User: The target is ATP synthase subunit delta from Cyanobacteriota: MMQTTVRGEVVEPYAEALLSLAQTHNLIDQFQQDTQLMVELVASSGELQQFLANPLIKPEAKKNVLRQLTVDKVHGYFLNFLMLLVDRRRINFLSSICEHYRALVRKLRNVALAEVTSAVELNDDQRRAVVEKVKTMTGAADVELVTACDPELIGGVVIKVGSQIFDASLRGQLRRLSVTLAQAT

The starting minibinder is: DSEEERLRKQIHNLSFQLFVLLSFYNDDPGEKSEEEKKEIIERMIYTFKELQYLLKRYIKEKKKKQ

How does it sit on the target?

Expert: All structures and outcomes here are computed predictions, so real binding may differ. Residues numbered up to 66 below are the binder's, and those above 100 are the target's.

The binder uses two helices. On helix 1, Arg8, Ile11, His12 and Ser15 meet target loops, Phe16 and Phe19 lie against the target helix running through Gln126 and Lys133, and Leu18 and Leu22 reach Gln173 and Leu177. Helix 2 covers the target's Leu170, Leu174, Leu177 and Leu181. This design is the first baseline, and any candidate that outranks the baseline replaces it.

User: Leu18 rests against the target's Gln173 and Leu177. What does L18F do?

Expert: The candidate ranks lower. No reliable binding arrangement emerges, so it is only a guess that the ring is too bulky.

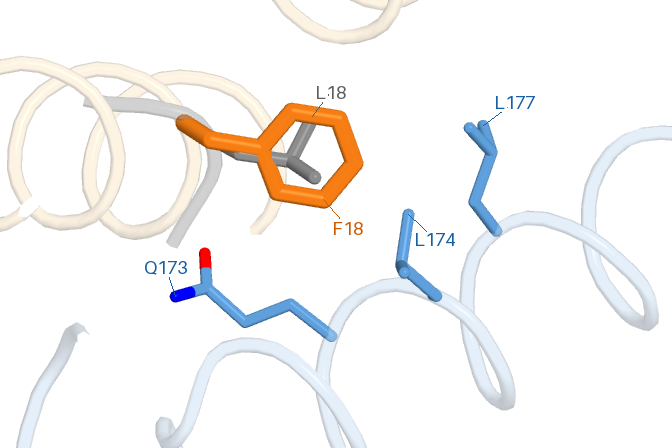
L18F is shown with the old side chain in gray, the new one in orange, and target residues Gln173, Leu174 and Leu177 in blue. Here and below, any dashes link polar atoms that lie close in one sampled model; some don't hold up in repeat predictions, and the text doesn't count them.

User: What about S15T? Ser15 touches the target's Gly155 and Leu170.

Expert: Predicted binding is stronger, and S15T joins the baseline. Threonine keeps both contacts and adds Gly156 and Gln173, although Arg8 loses its hydrogen bond to Ala119's backbone. The extra methyl group probably fills a small gap between loop and helix.

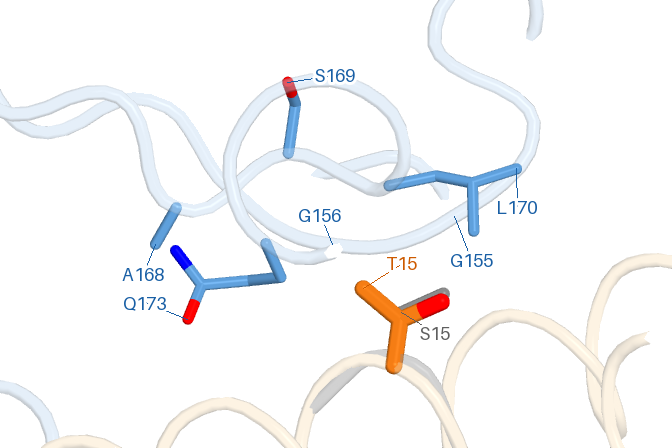
S15T is shown with target Gly155, Gly156, Leu170 and Gln173.

User: Ile11 leans on Ile154 in a target loop. How does I11G fare?

Expert: It is predicted to diminish binding. Glycine holds no consistent contact, and the binder's Tyr58 also leaves Ile154, likely exposing that hydrophobic side chain.

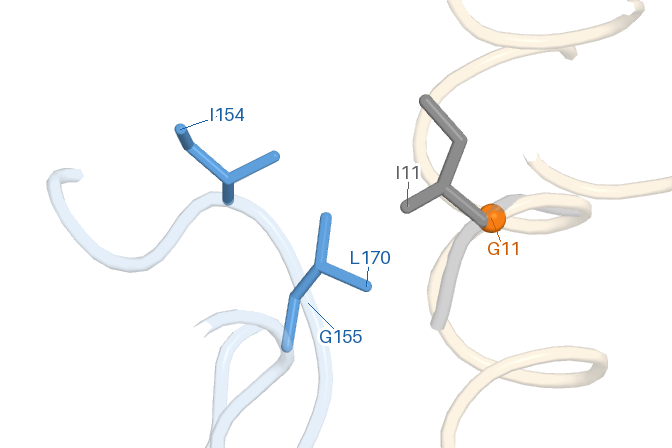
I11G is shown with target Ile154, Gly155 and Leu170.

User: On helix 2, Met44 contacts the target's Leu177. What happens with M44G?

Expert: Predicted binding is weaker. Glycine only grazes Leu177, and Leu18 loses it too, suggesting that methionine supports the packing around it.

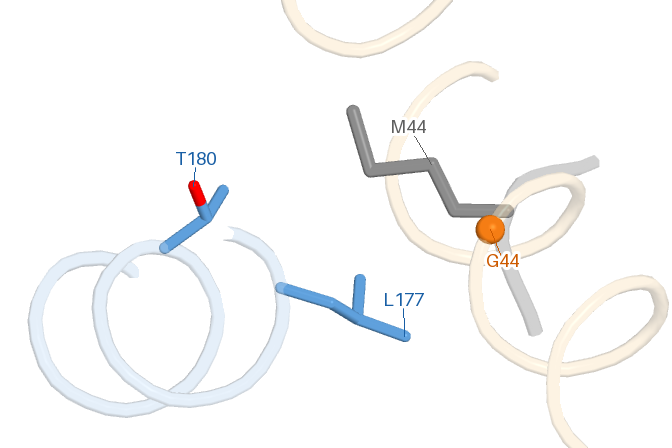
M44G is shown with target Leu177 and Thr180.

User: And M44H, at that same contact with Leu177?

Expert: This ranks lower too. Histidine still reaches Leu177, but Leu18 slips off it, and Thr15 and Phe19 lose Gln173. A rigid, polar ring may be a poor substitute for a flexible, nonpolar chain.

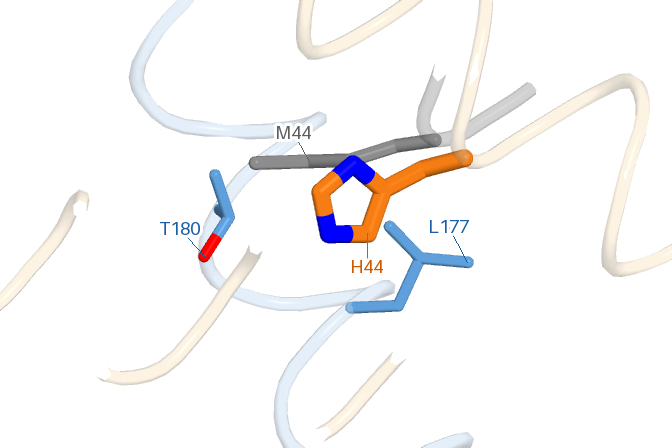
M44H is shown with target Leu177 and Thr180.

User: With Thr15 in place, what does L18F do where leucine meets Gln173 and Leu177?

Expert: Predicted binding is far weaker. Again the binder cannot be placed reliably, so there are no contacts to explain the drop.

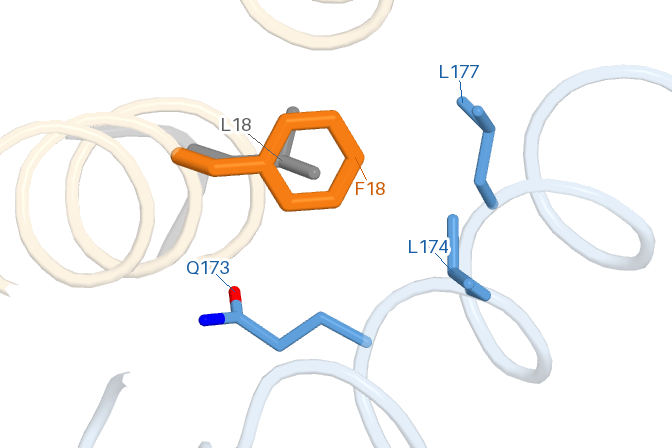
L18F is shown with target Gln173, Leu174 and Leu177.

User: Phe48 on helix 2 covers the target's Leu174 and Leu177. What about F48I?

Expert: Predicted binding is reduced. Isoleucine makes no lasting target contact, and Leu22 loses Arg176. Though hydrophobic, isoleucine apparently lacks the ring's reach.

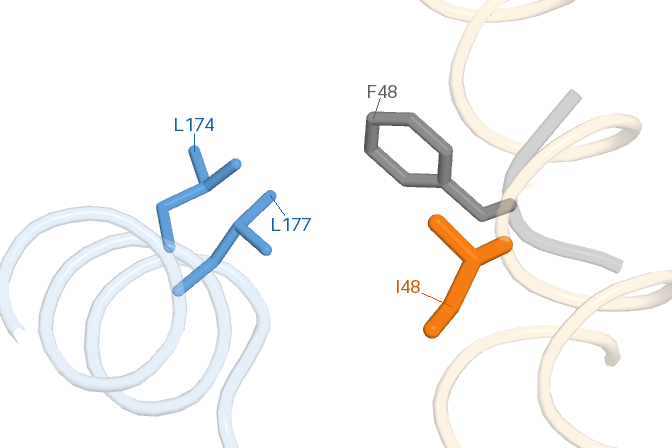
F48I is shown with target Leu174 and Leu177.

User: Asp27 on helix 1 just brushes the target's Lys133. Does D27E matter?

Expert: It ranks about the same and is not kept. The longer acid finds no stable partner, perhaps remaining in solvent.

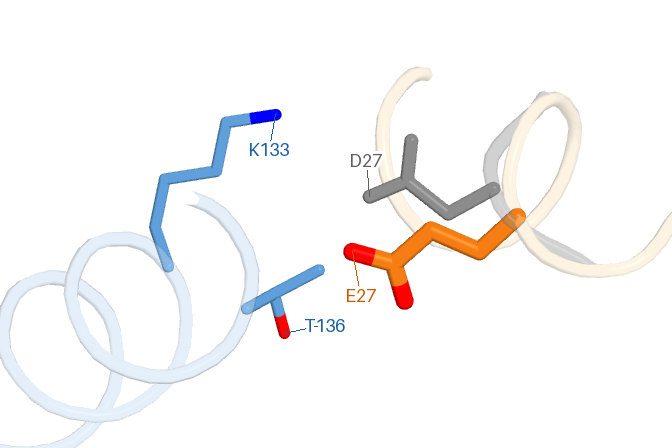
D27E is shown with target Lys133 and Thr136.

User: Leu22 sits among the target's Gln173, Arg176, Leu177 and Thr180. What does L22Q do?

Expert: Predicted binding is essentially unchanged, so leucine stays. Glutamine touches Arg176 and hydrogen-bonds to Gln173's backbone, which may offset the packing lost at Leu177 and Thr180.

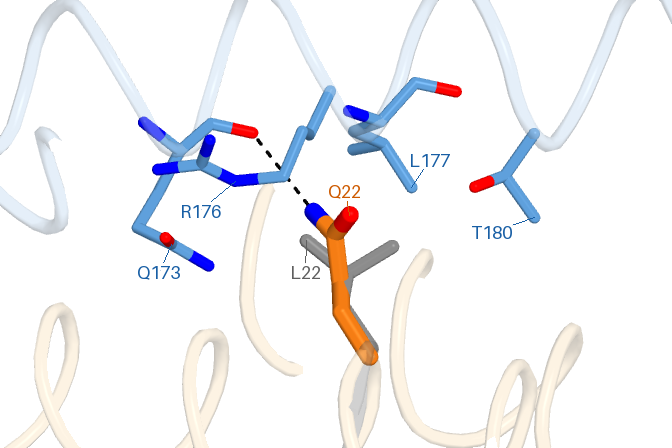
L22Q is shown with target Gln173, Arg176, Leu177 and Thr180.

User: And K9V? Lys9 on helix 1 hardly reaches the target's Val120.

Expert: The candidate ranks about level and is not adopted. Valine settles against Val120 while Thr15 loses Gln173, so small changes may cancel.

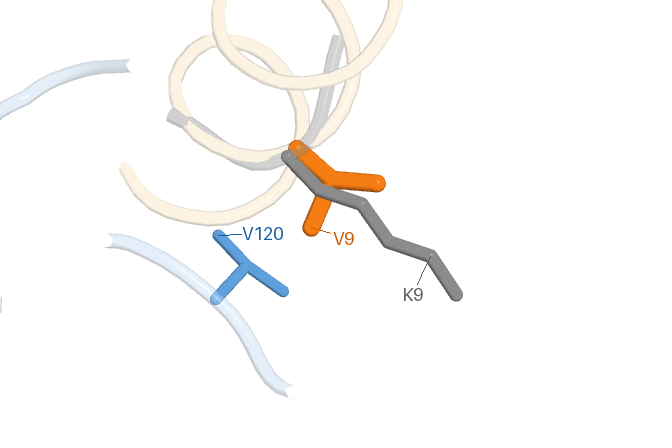
K9V is shown with target Val120.

User: Back at Leu18, beside Gln173 and Leu177, how does L18W fare?

Expert: It ranks far lower. Tryptophan keeps both partners and adds Leu174, but Thr15, Phe19 and Leu22 all lose Gln173. Together with L18F, this suggests that an aromatic ring here crowds the interface.

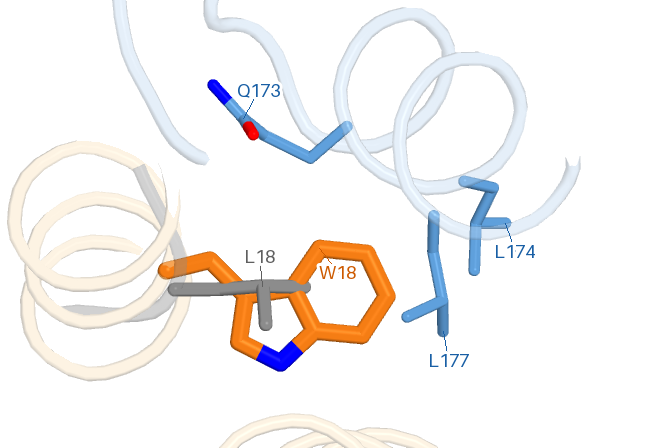
L18W is shown with target Gln173, Leu174 and Leu177.

User: Asn26 on helix 1 hydrogen-bonds to the target's Thr180. What about N26D?

Expert: Predicted binding holds about steady, and the baseline stands. Aspartate forms a salt bridge with Arg176, which also bonds to Leu22's backbone. With the Thr180 bond gone, the trade seems even.

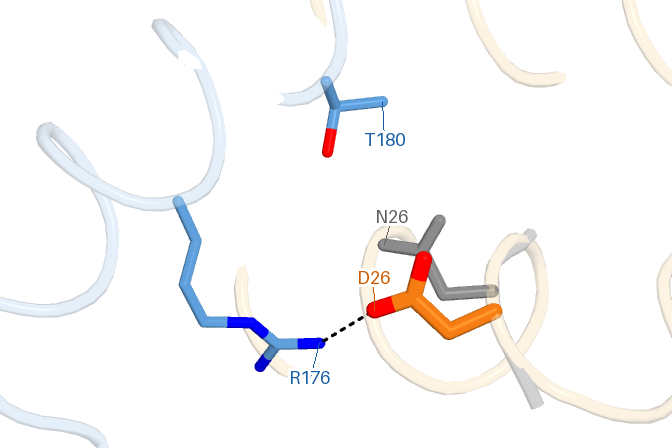
N26D is shown with target Arg176 and Thr180.

User: Tyr58 on helix 2 lies against the target's Ile154. What does Y58F do?

Expert: The ranking hardly moves, so tyrosine remains. Phenylalanine keeps the Ile154 contact, implying that the hydroxyl contributes little.

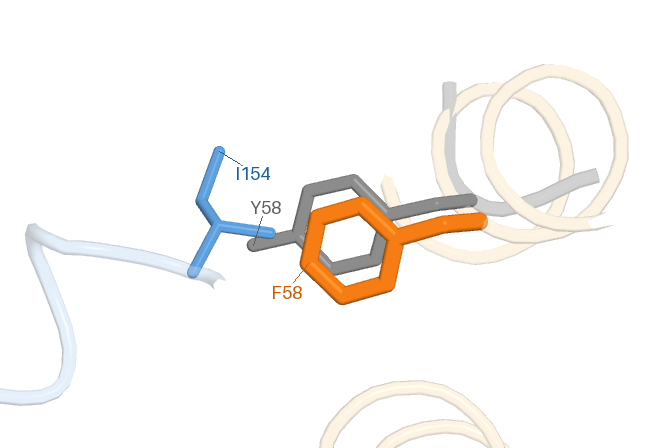
Y58F is shown with target Ile154.

User: Ile11 also contacts Ile154. How about I11S?

Expert: The mutation is predicted to diminish binding. Serine merely skims Ile154 and Gly155. As with glycine, the likely cost is lost hydrophobic cover.

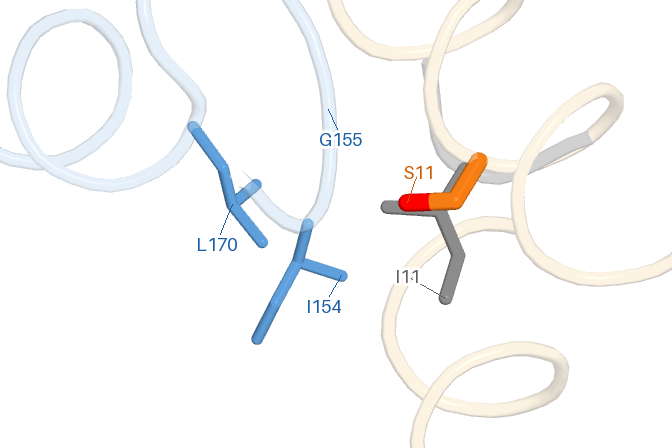
I11S is shown with target Ile154, Gly155 and Leu170.

User: Phe16 touches the target's Gln126, Ala129, Val130 and Val157. What happens with F16T?

Expert: Predicted binding is weaker. Threonine retains only Gln126 and is probably too short to reach the nonpolar residues beyond.

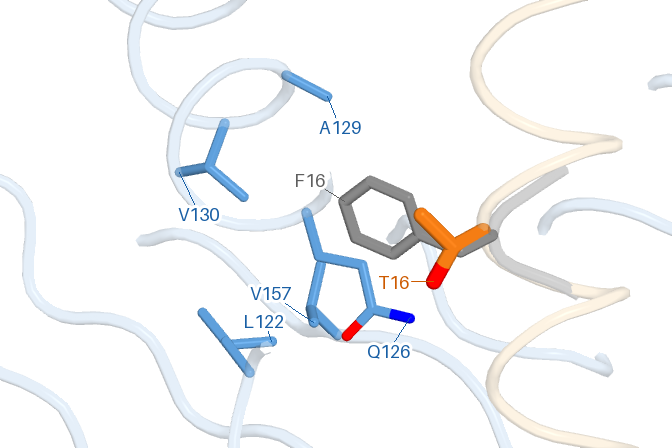
F16T is shown with target Gln126, Ala129, Val130 and Val157.

User: Ser23 on helix 1 has only glancing contact with the target's Lys133 and Arg176. And S23N?

Expert: It is predicted to boost binding and joins S15T in the baseline. Asparagine hydrogen-bonds to Arg176, plausibly because its amide reaches farther than serine's hydroxyl. Elsewhere, Arg8 gains bonds to the backbones of Pro151 and Leu153, and Phe16 picks up Gly156.

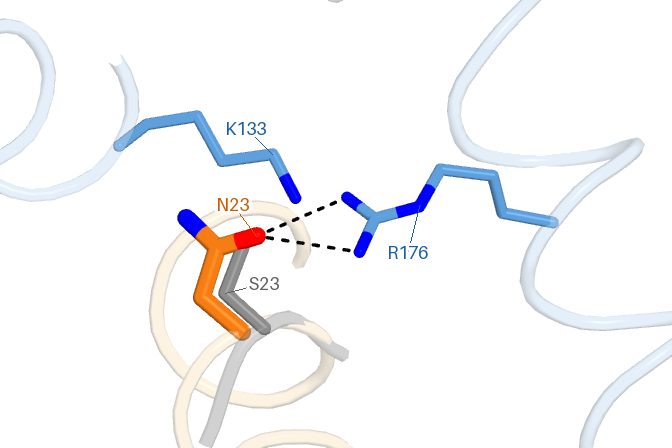
S23N is shown with target Lys133 and Arg176.

User: Phe16 now meets the target's Leu122, Gln126, Ala129, Val130, Gly156 and Val157. What does F16M do?

Expert: Predicted binding is improved, so F16M is carried forward. Methionine keeps just Gln126, Gly156 and Val157, while Phe19 gains Val130. Unlike threonine, it still reaches Val157, and its flexibility may let the neighboring ring settle in.

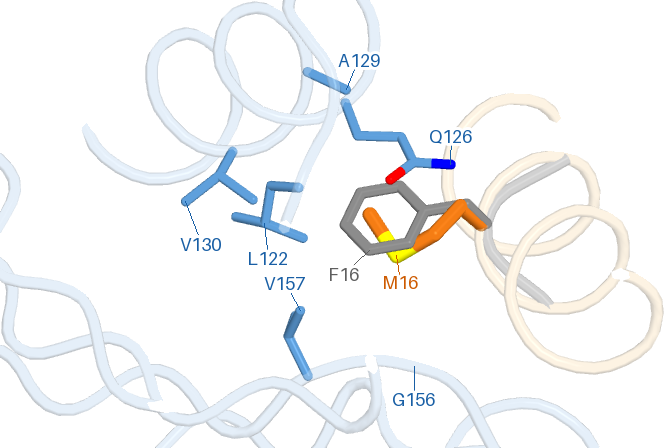
F16M is shown with target Leu122, Gln126, Ala129, Val130, Gly156 and Val157.

User: His12 contacts the target's Val120 and Gly156, hydrogen-bonding to Gln126 and Gly156's backbone. What about H12Y?

Expert: Predicted binding is greatly reduced. Tyrosine keeps the Gln126 bond, adds contacts with Ala119 and Gly155, and bonds to Val120's backbone instead of Gly156's. Meanwhile Arg8 loses its Leu153 bond and Ile11 leaves Ile154. The larger ring probably disturbs the fit along that loop.

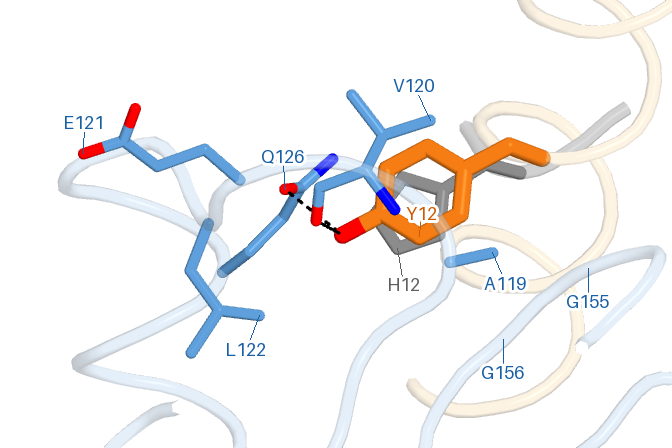
H12Y is shown with target Ala119, Val120, Gln126, Gly155 and Gly156.

User: Which design ranks highest overall?

Expert: S15T+F16M+S23N, which ranks far higher than the start and has a confidently predicted interface. Its sequence is: DSEEERLRKQIHNLTMQLFVLLNFYNDDPGEKSEEEKKEIIERMIYTFKELQYLLKRYIKEKKKKQ

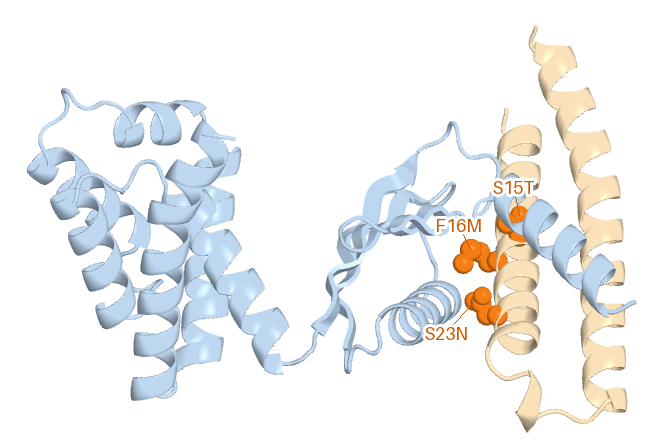
The final complex is shown with the target in pale blue, the binder in pale orange, and the S15T+F16M+S23N side chains as orange spheres.

User: What does this target want from a binder?

Expert: Along the target loop from Ile154 to Gly156, the predictions favor a close fit: hydrophobic Ile11, His12 with its bond to the loop's backbone, and compact Thr15. Position 16 does best with a long, flexible, nonpolar chain reaching Val157, beside Phe19's broad contact. Around the target's Leu174 and Leu177, they favor aliphatic Leu18, flexible Met44 and aromatic Phe48, while an amide at position 23 suits Arg176.

The mutations tried at binder positions 9, 22, 26, 27 and 58 make little predicted difference. The predictions disfavor shrinking positions 11, 44 or 48, threonine at 16, histidine at 44, and especially aromatics at 18 or tyrosine at 12. A larger side chain can touch more of this target yet rank lower when its neighbors lose their hold.